# Nanobody mutations against a DUF5619 domain-containing protein

The target was a DUF5619 domain-containing protein from Pseudomonadota.

Target sequence: MKIHRIASTGTAPDFDAALKRASAVADGQLGENMLLSWYDRERDLESPAHASECHVGCPTRGYWDYALNRGGALAVDFDDGRFVFCFRPLGDFAPPQ

Starting nanobody, numbered sequentially: EVQLVESGGGLVQPGGSLTLSCAASGFTVSNYQMAWYRQAPGKKRELVAGILLLDIKSYADSVKGRFTISRDNAKNSVYLQMNSLRAEDTAVYYCAADLWDPRRGTYEEYWGQGTLVTVSS

Structure prediction before any mutation:
């Protein structure tokens, strides 16, 4: 998955503002796309709604693995993992694997 | 046992509206991602709408502004409100869920049987 990193240069966005920016990045980079997964470090929440067993010694969290297994092509990462949004392109893609 | 049962499909005229329902059992819809897919004759099955945690919603461009996904946690159900229907929306619509399997460390897909929507004059 390609990672597009965004660093705050003033007032950091909240989750909703970050999602809007991430969606705009995905529109520009993927064209037609759909949000697959997200992570909010401050609330320790992720979608799909499942805590990763990978808190220690594991390579990735559930939201990341979910997106990879569903054709995720882009992750938009705010402030080094404060918020992460994973997107897939639409069009000729098959249903999730 | 996990089950997804779609309903609400039918015949509707162009410009009309339909509400599809997906009744879930064996899991709680508020804890998982739910999605609607559709498959038109001779076409690939395509993702139409998704609803993520905190009711974060996503739509295919072809349905934005016309379709709305929602869920009712008290009824353990997911809905697809379809407005301004077009002939191109004719398809079998499927409800889907990705449930976490801790033994395998992956999400497993579950699908309903589908409900037919026909948009025709």
């Amino acid at each position: 998955m390609k990672i597009h990193r965004i660093a705050s240069t003033g007032t950091a966005p909240d989750f909703d503002a970050a999602l809007k920016r991430a969606s705009a990045v995905a529109d520009g980079q993927l064209g037609e796309n759909m949000l697959l997964s997200w992570y909010d470090r401050e609330r320790d929440l992720e979608s799909p709604a499942h805590a990763s067993e990978c808190h220690v010694g594991c390579p990735t969290r559930g939201y990341w693995d979910y997106a990879l297994n569903r054709g995720g092509a882009l992750a938009v990462d705010f402030d080094d993992g404060r918020f992460v949004f994973c997107f897939r392109p639409l069009g000729d893609f098959a249903p999730p694997q | 046992e996990v089950q997804l049962v779609e309903s609400g499909g039918g015949l509707v005229q162009p410009g009309g509206s339909l509400t599809l329902s997906c009744a879930a059992s064996g899991f709680t819809v508020s804890n998982y991602q739910m999605a609607w897919y559709r498959q038109a004759p001779g076409k690939k099955r395509e993702l139409v709408a998704g609803i993520l945690l905190l009711d974060i919603k996503s739509y295919a461009d072809s349905v934005k502004g016309r379709f709305t996904i929602s869920r009712d946690n008290a009824k353990n159900s997911v809905y697809l409100q379809m407005n301004s229907l077009r002939a191109e929306d004719t398809a079998v619509y499927y409800c889907a869920a990705d449930l976490w399997d801790p033994r395998r460390g992956t999400y497993e897909e579950y699908w309903g049987q589908g409900t037919l929507v026909t948009v025709s004059s």

All structures and effects on binding described here came from computational prediction, not from experiment.

## Step 1: N31→D and Q33→N

The CDR1 mutations N31→D and Q33→N were together predicted to improve binding, and the variant became the template for further mutation. Position 31 only grazed target A49 before and after. The shorter N33 kept hydrogen bonds to target S47 and the L36 backbone, but lost glutamine's bond to Y66 and its packing on S47, P48 and Y66. These contacts did not explain the gain.

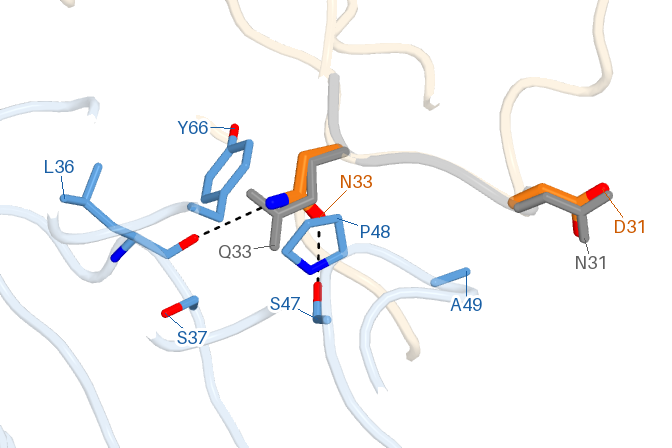
Q33→N and N31→D near target L36, S47, A49 and Y66, with old side chains in gray, new ones in orange and target residues in blue. Throughout, dashed lines are the polar contacts of just the one model drawn; only those that persist from model to model count as bonds in the text.

## Step 2: S58→N

S58→N in CDR2 left predicted affinity about the same and was not retained. Both residues lay against target M34 and hydrogen-bonded to the L35 backbone. Asparagine also packed against L35, without evident benefit.

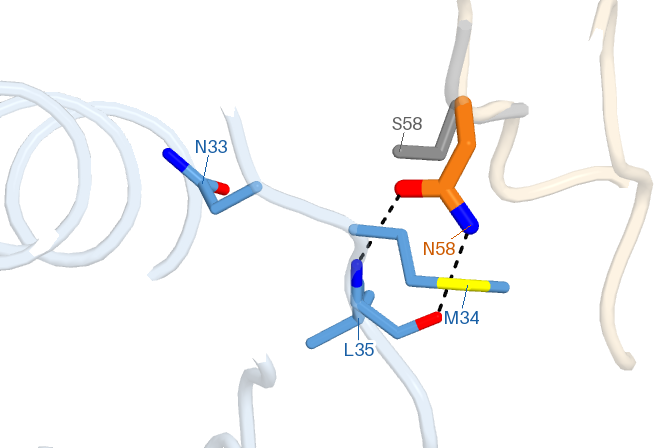
S58→N beside target M34 and L35.

## Step 3: Y107→V and E109→D

With Y107→V and E109→D in CDR3, the design underperformed in silico. In the template, Y107 packed against target P48, A51 and Y66 and hydrogen-bonded to the A49 backbone, while E109 touched target P96. The variant could not be placed reliably; loss of the aromatic ring was a plausible cause.

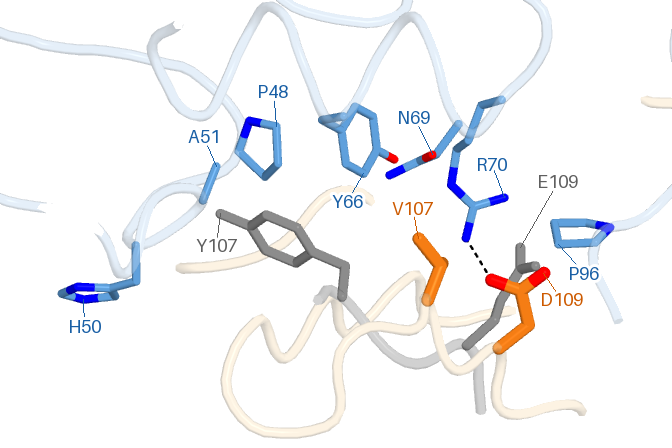
Y107→V and E109→D with target P48, A51, Y66 and P96.

## Step 4: S58→R and Y107→H

Combining S58→R with Y107→H sharply decreased predicted affinity, and no dependable complex emerged. Arginine may have crowded serine's site at target M34 and L35, or the smaller, more polar histidine may have suited target P48 and Y66 poorly.

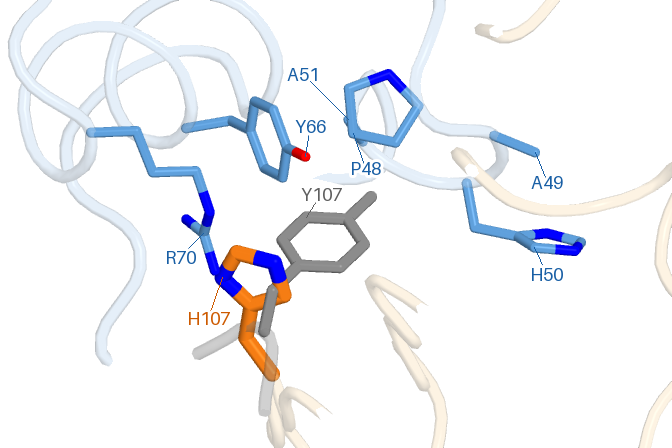
Y107→H laid onto the template's pose, near target P48, A51 and Y66.

## Step 5: D31→K and Y59→R

The variant carrying D31→K and Y59→R was predicted to bind worse. Both original residues were peripheral, with D31 brushing target A49 and Y59, in CDR2, brushing target N33 and M34. The mutations added positive charge, but the new binding mode was uncertain and such light contacts offered no explanation.

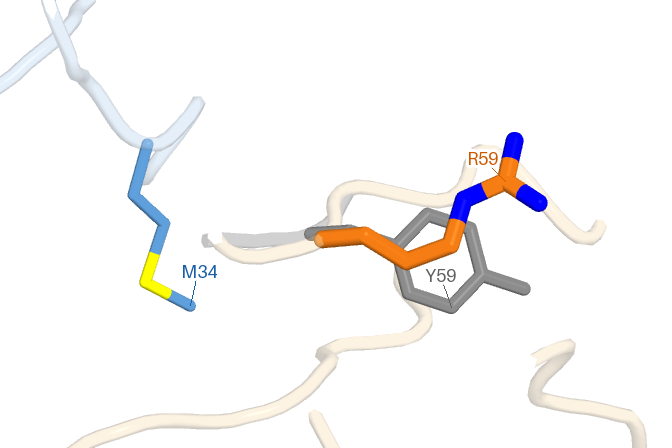
Y59→R next to target M34.

## Step 6: S58→N and Y107→F

Paired, S58→N and Y107→F outperformed the template in silico, and both were carried forward. N58 again added packing on target L35. F107 lost tyrosine's hydrogen bond to target A49 but stayed against P48, A51 and Y66, reached E53, and bonded through its own backbone to E53 and R70. Since S58→N alone had been neutral, phenylalanine probably supplied the gain, suggesting that this site favored a ring without the hydroxyl.

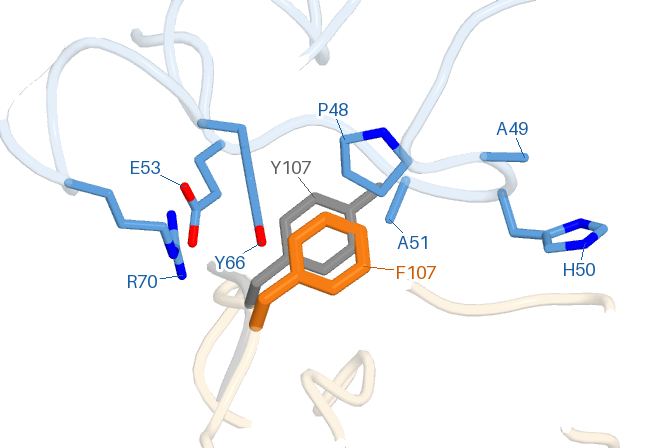
Y107→F among target P48, A51, E53, Y66 and R70.

## Step 7: L99→G

Predicted affinity increased with L99→G in CDR3, which entered the template. Leucine had made no consistent target contact, and glycine only skimmed target P48. Elsewhere, binder D31 and N33 gained packing on target A49 and P48, respectively, while F107 lost its packing on target P48 and E53 and its bond to R70. Glycine's small size and flexibility may have let the loops settle differently.

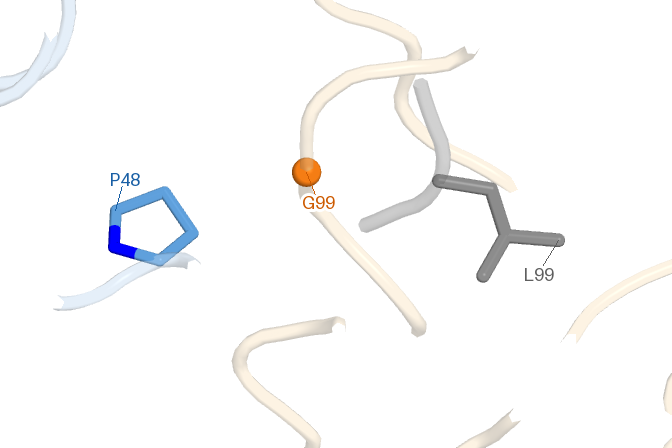
L99→G near target P48.

## Step 8: L52→M

L52→M in CDR2 made no appreciable difference to predicted binding, so leucine stayed. Methionine kept contact with target L35 and S47 and extended to S37 and W38. However, neighboring binder L53 lost its packing and backbone hydrogen bond with target S47, possibly cancelling any benefit.

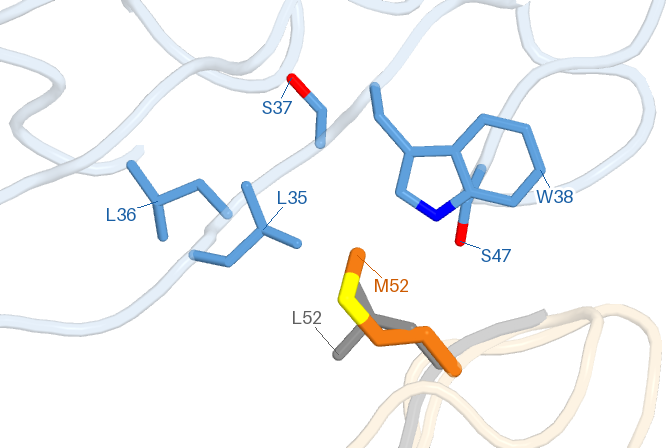
L52→M along target L35, S37, W38 and S47.

## Step 9: F107→V

F107→V alone was predicted to impair binding severely. Phenylalanine had spanned target A51, G62, D65 and Y66, whereas valine reached only Y66. Hydrophobicity was apparently insufficient without the ring's reach and broad face.

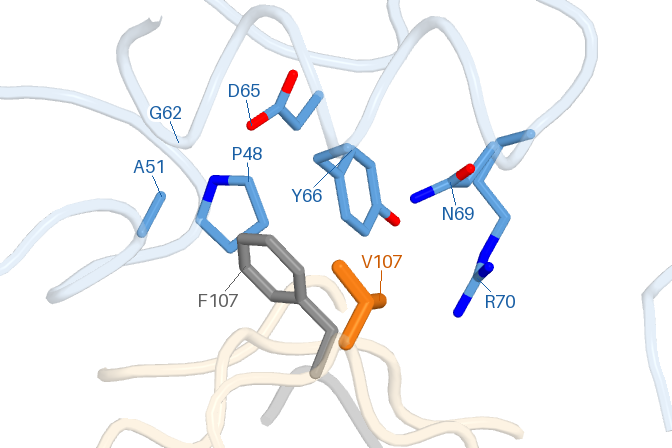
F107→V with target A51, G62, D65 and Y66.

## Step 10: N33→G

The N33→G variant was predicted to bind far worse and had no reliable pose. Asparagine had hydrogen-bonded to target S47, Y66 and the L36 backbone while resting on P48. Removing the side chain presumably removed a polar anchor.

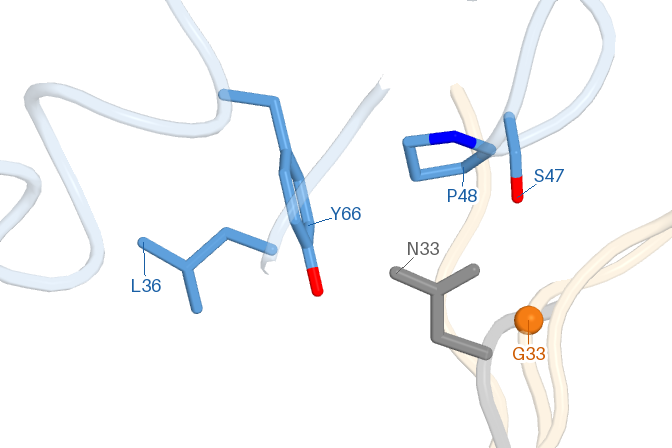
N33→G facing target L36, S47, P48 and Y66.

## Step 11: N58→S and F107→V

The reversion N58→S, together with F107→V, caused a large decrease in predicted affinity. Template N58 had contacted target M34 and L35, and F107 the patch around target Y66, but the variant's contacts could not be assigned. Valine was probably sufficient for the loss, given step 9.

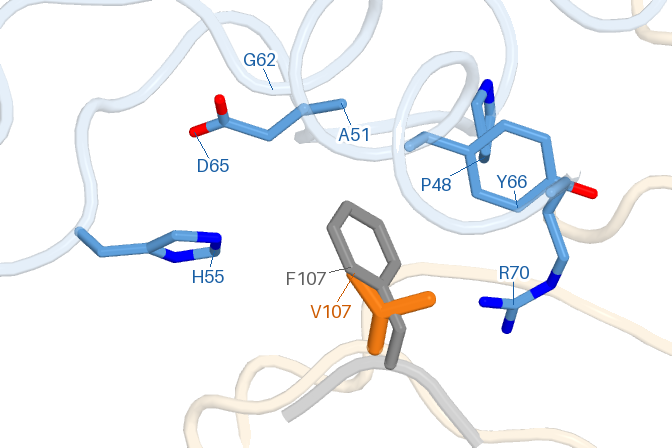
F107→V near target A51, H55, G62 and Y66.

## Step 12: N33→H and D98→H

N33→H and D98→H together underperformed by a wide margin in silico. H33 still hydrogen-bonded to target S47, but no longer to L36 or Y66, and binder D31 lost its contacts with target A49. In CDR3, H98 hydrogen-bonded to target Y66 and R70 but lacked aspartate's salt bridge to R70. Either the bulk at 33 or the lost charge at 98 could have been responsible.

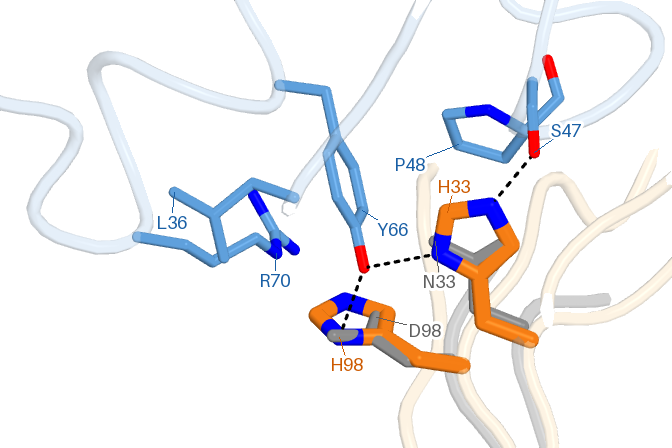
N33→H and D98→H with target L36, S47, Y66 and R70.

## Step 13: L54→V and D98→N

Introducing L54→V with D98→N was predicted to impair binding greatly, and left the binder's placement unresolved. Valine shortened a CDR2 side chain that had rested on target W38. Asparagine preserved aspartate's shape but not the charge that paired with target R70. The two effects could not be separated.

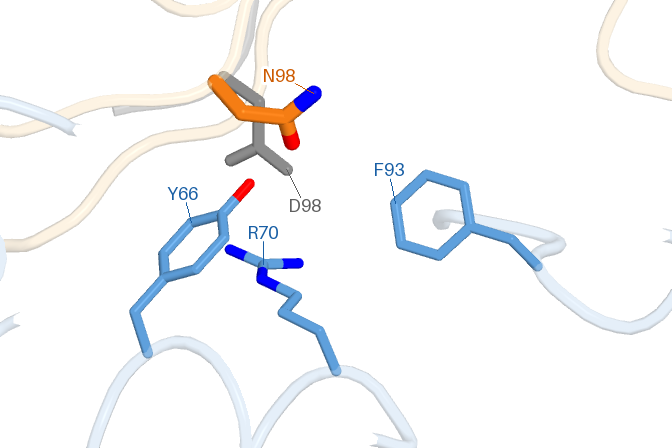
D98→N beside target Y66 and R70.

## Step 14: L53→W and D98→P

Predicted affinity decreased steeply with L53→W and D98→P, and no trustworthy complex was obtained. Tryptophan may have been too large for leucine's place against target W38 and S47. Proline, which constrains the backbone, could not have reproduced aspartate's bonds to target Y66 and R70.

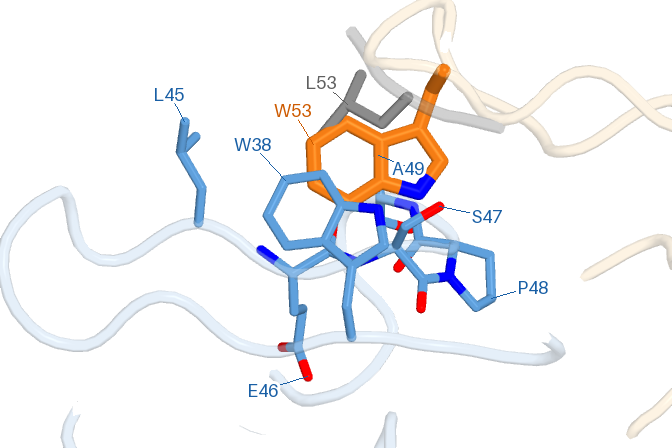
L53→W laid onto the template's pose, near target W38 and S47.

## Step 15: L54→H

With L54→H, the nanobody was predicted to bind much worse. Histidine kept leucine's contact with target W38 and added L45, so lost contacts did not account for the result. A polar ring may have been a poor match for these hydrophobic neighbors.

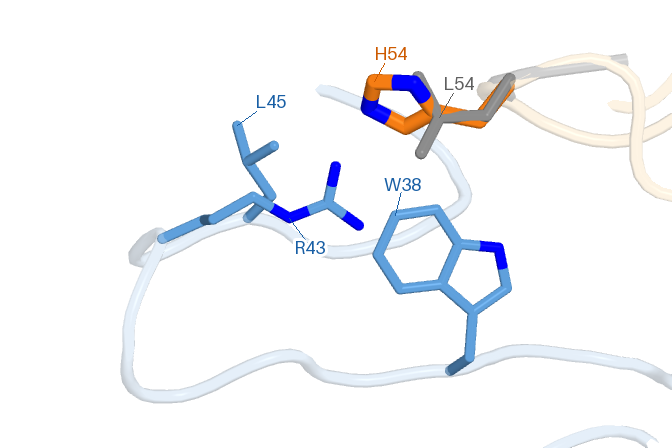
L54→H with target W38, R43 and L45.

## Step 16: W100→Y

W100→Y in CDR3 was predicted to improve binding and was adopted. Tryptophan had lain against target H50 and A51; tyrosine contacted H50, E53 and C54 and hydrogen-bonded to the E53 backbone. Binder G105 also gained hydrogen bonds to the backbone of target H55 and V56, as did binder T106 with V56. The smaller ring seemed to let CDR3 close against this target loop.

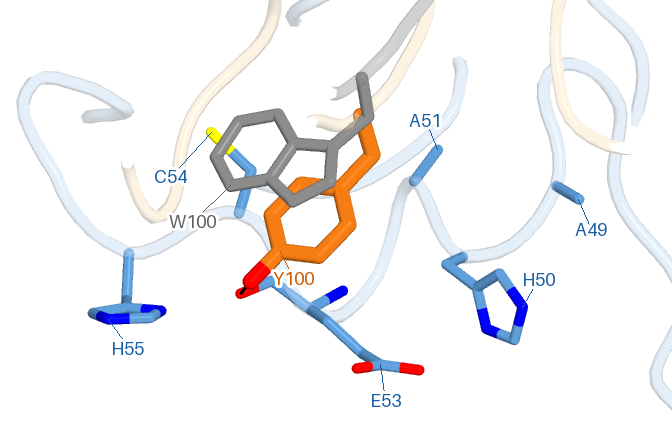
W100→Y among target H50, A51, E53, C54 and H55.

## The resulting design and what the predictions favored

The best design came from step 16 and carried N31→D, Q33→N, S58→N, L99→G, W100→Y and Y107→F. It was predicted to bind far better than the starting nanobody, with a confidently modelled interface.

Final sequence: EVQLVESGGGLVQPGGSLTLSCAASGFTVSDYNMAWYRQAPGKKRELVAGILLLDIKNYADSVKGRFTISRDNAKNSVYLQMNSLRAEDTAVYYCAADGYDPRRGTFEEYWGQGTLVTVSS

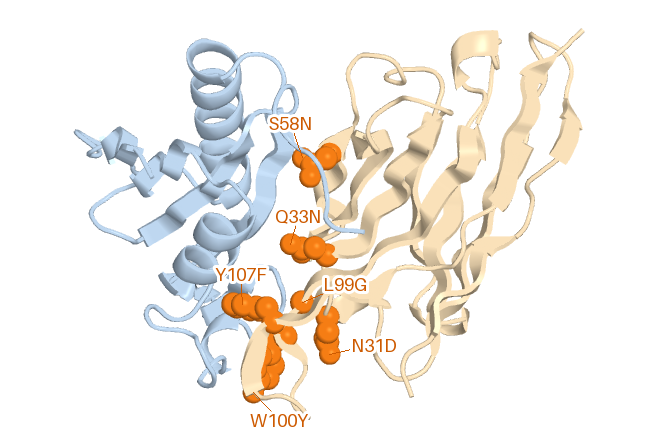
The final complex, with the target in pale blue, the binder in pale orange and the mutated side chains as orange spheres.

Around target Y66, the predictions favored phenylalanine at binder position 107 and a compact amide at 33 that also reached target L36 and S47. They appeared to favor aspartate at 98, opposite target R70, although it was only replaced alongside other mutations. Glycine was preferred at 99, and tyrosine at 100 against the target's H50–V56 loop.

Around target W38, the modelled interface rested on aliphatic binder residues L53, L54 and I56, of which only L54 was tested alone. Methionine at 52 and either serine or asparagine at 58 were tolerated. The predictions argued most directly against valine at 107, glycine at 33 and histidine at 54, and more tentatively against removing the negative charge at 98.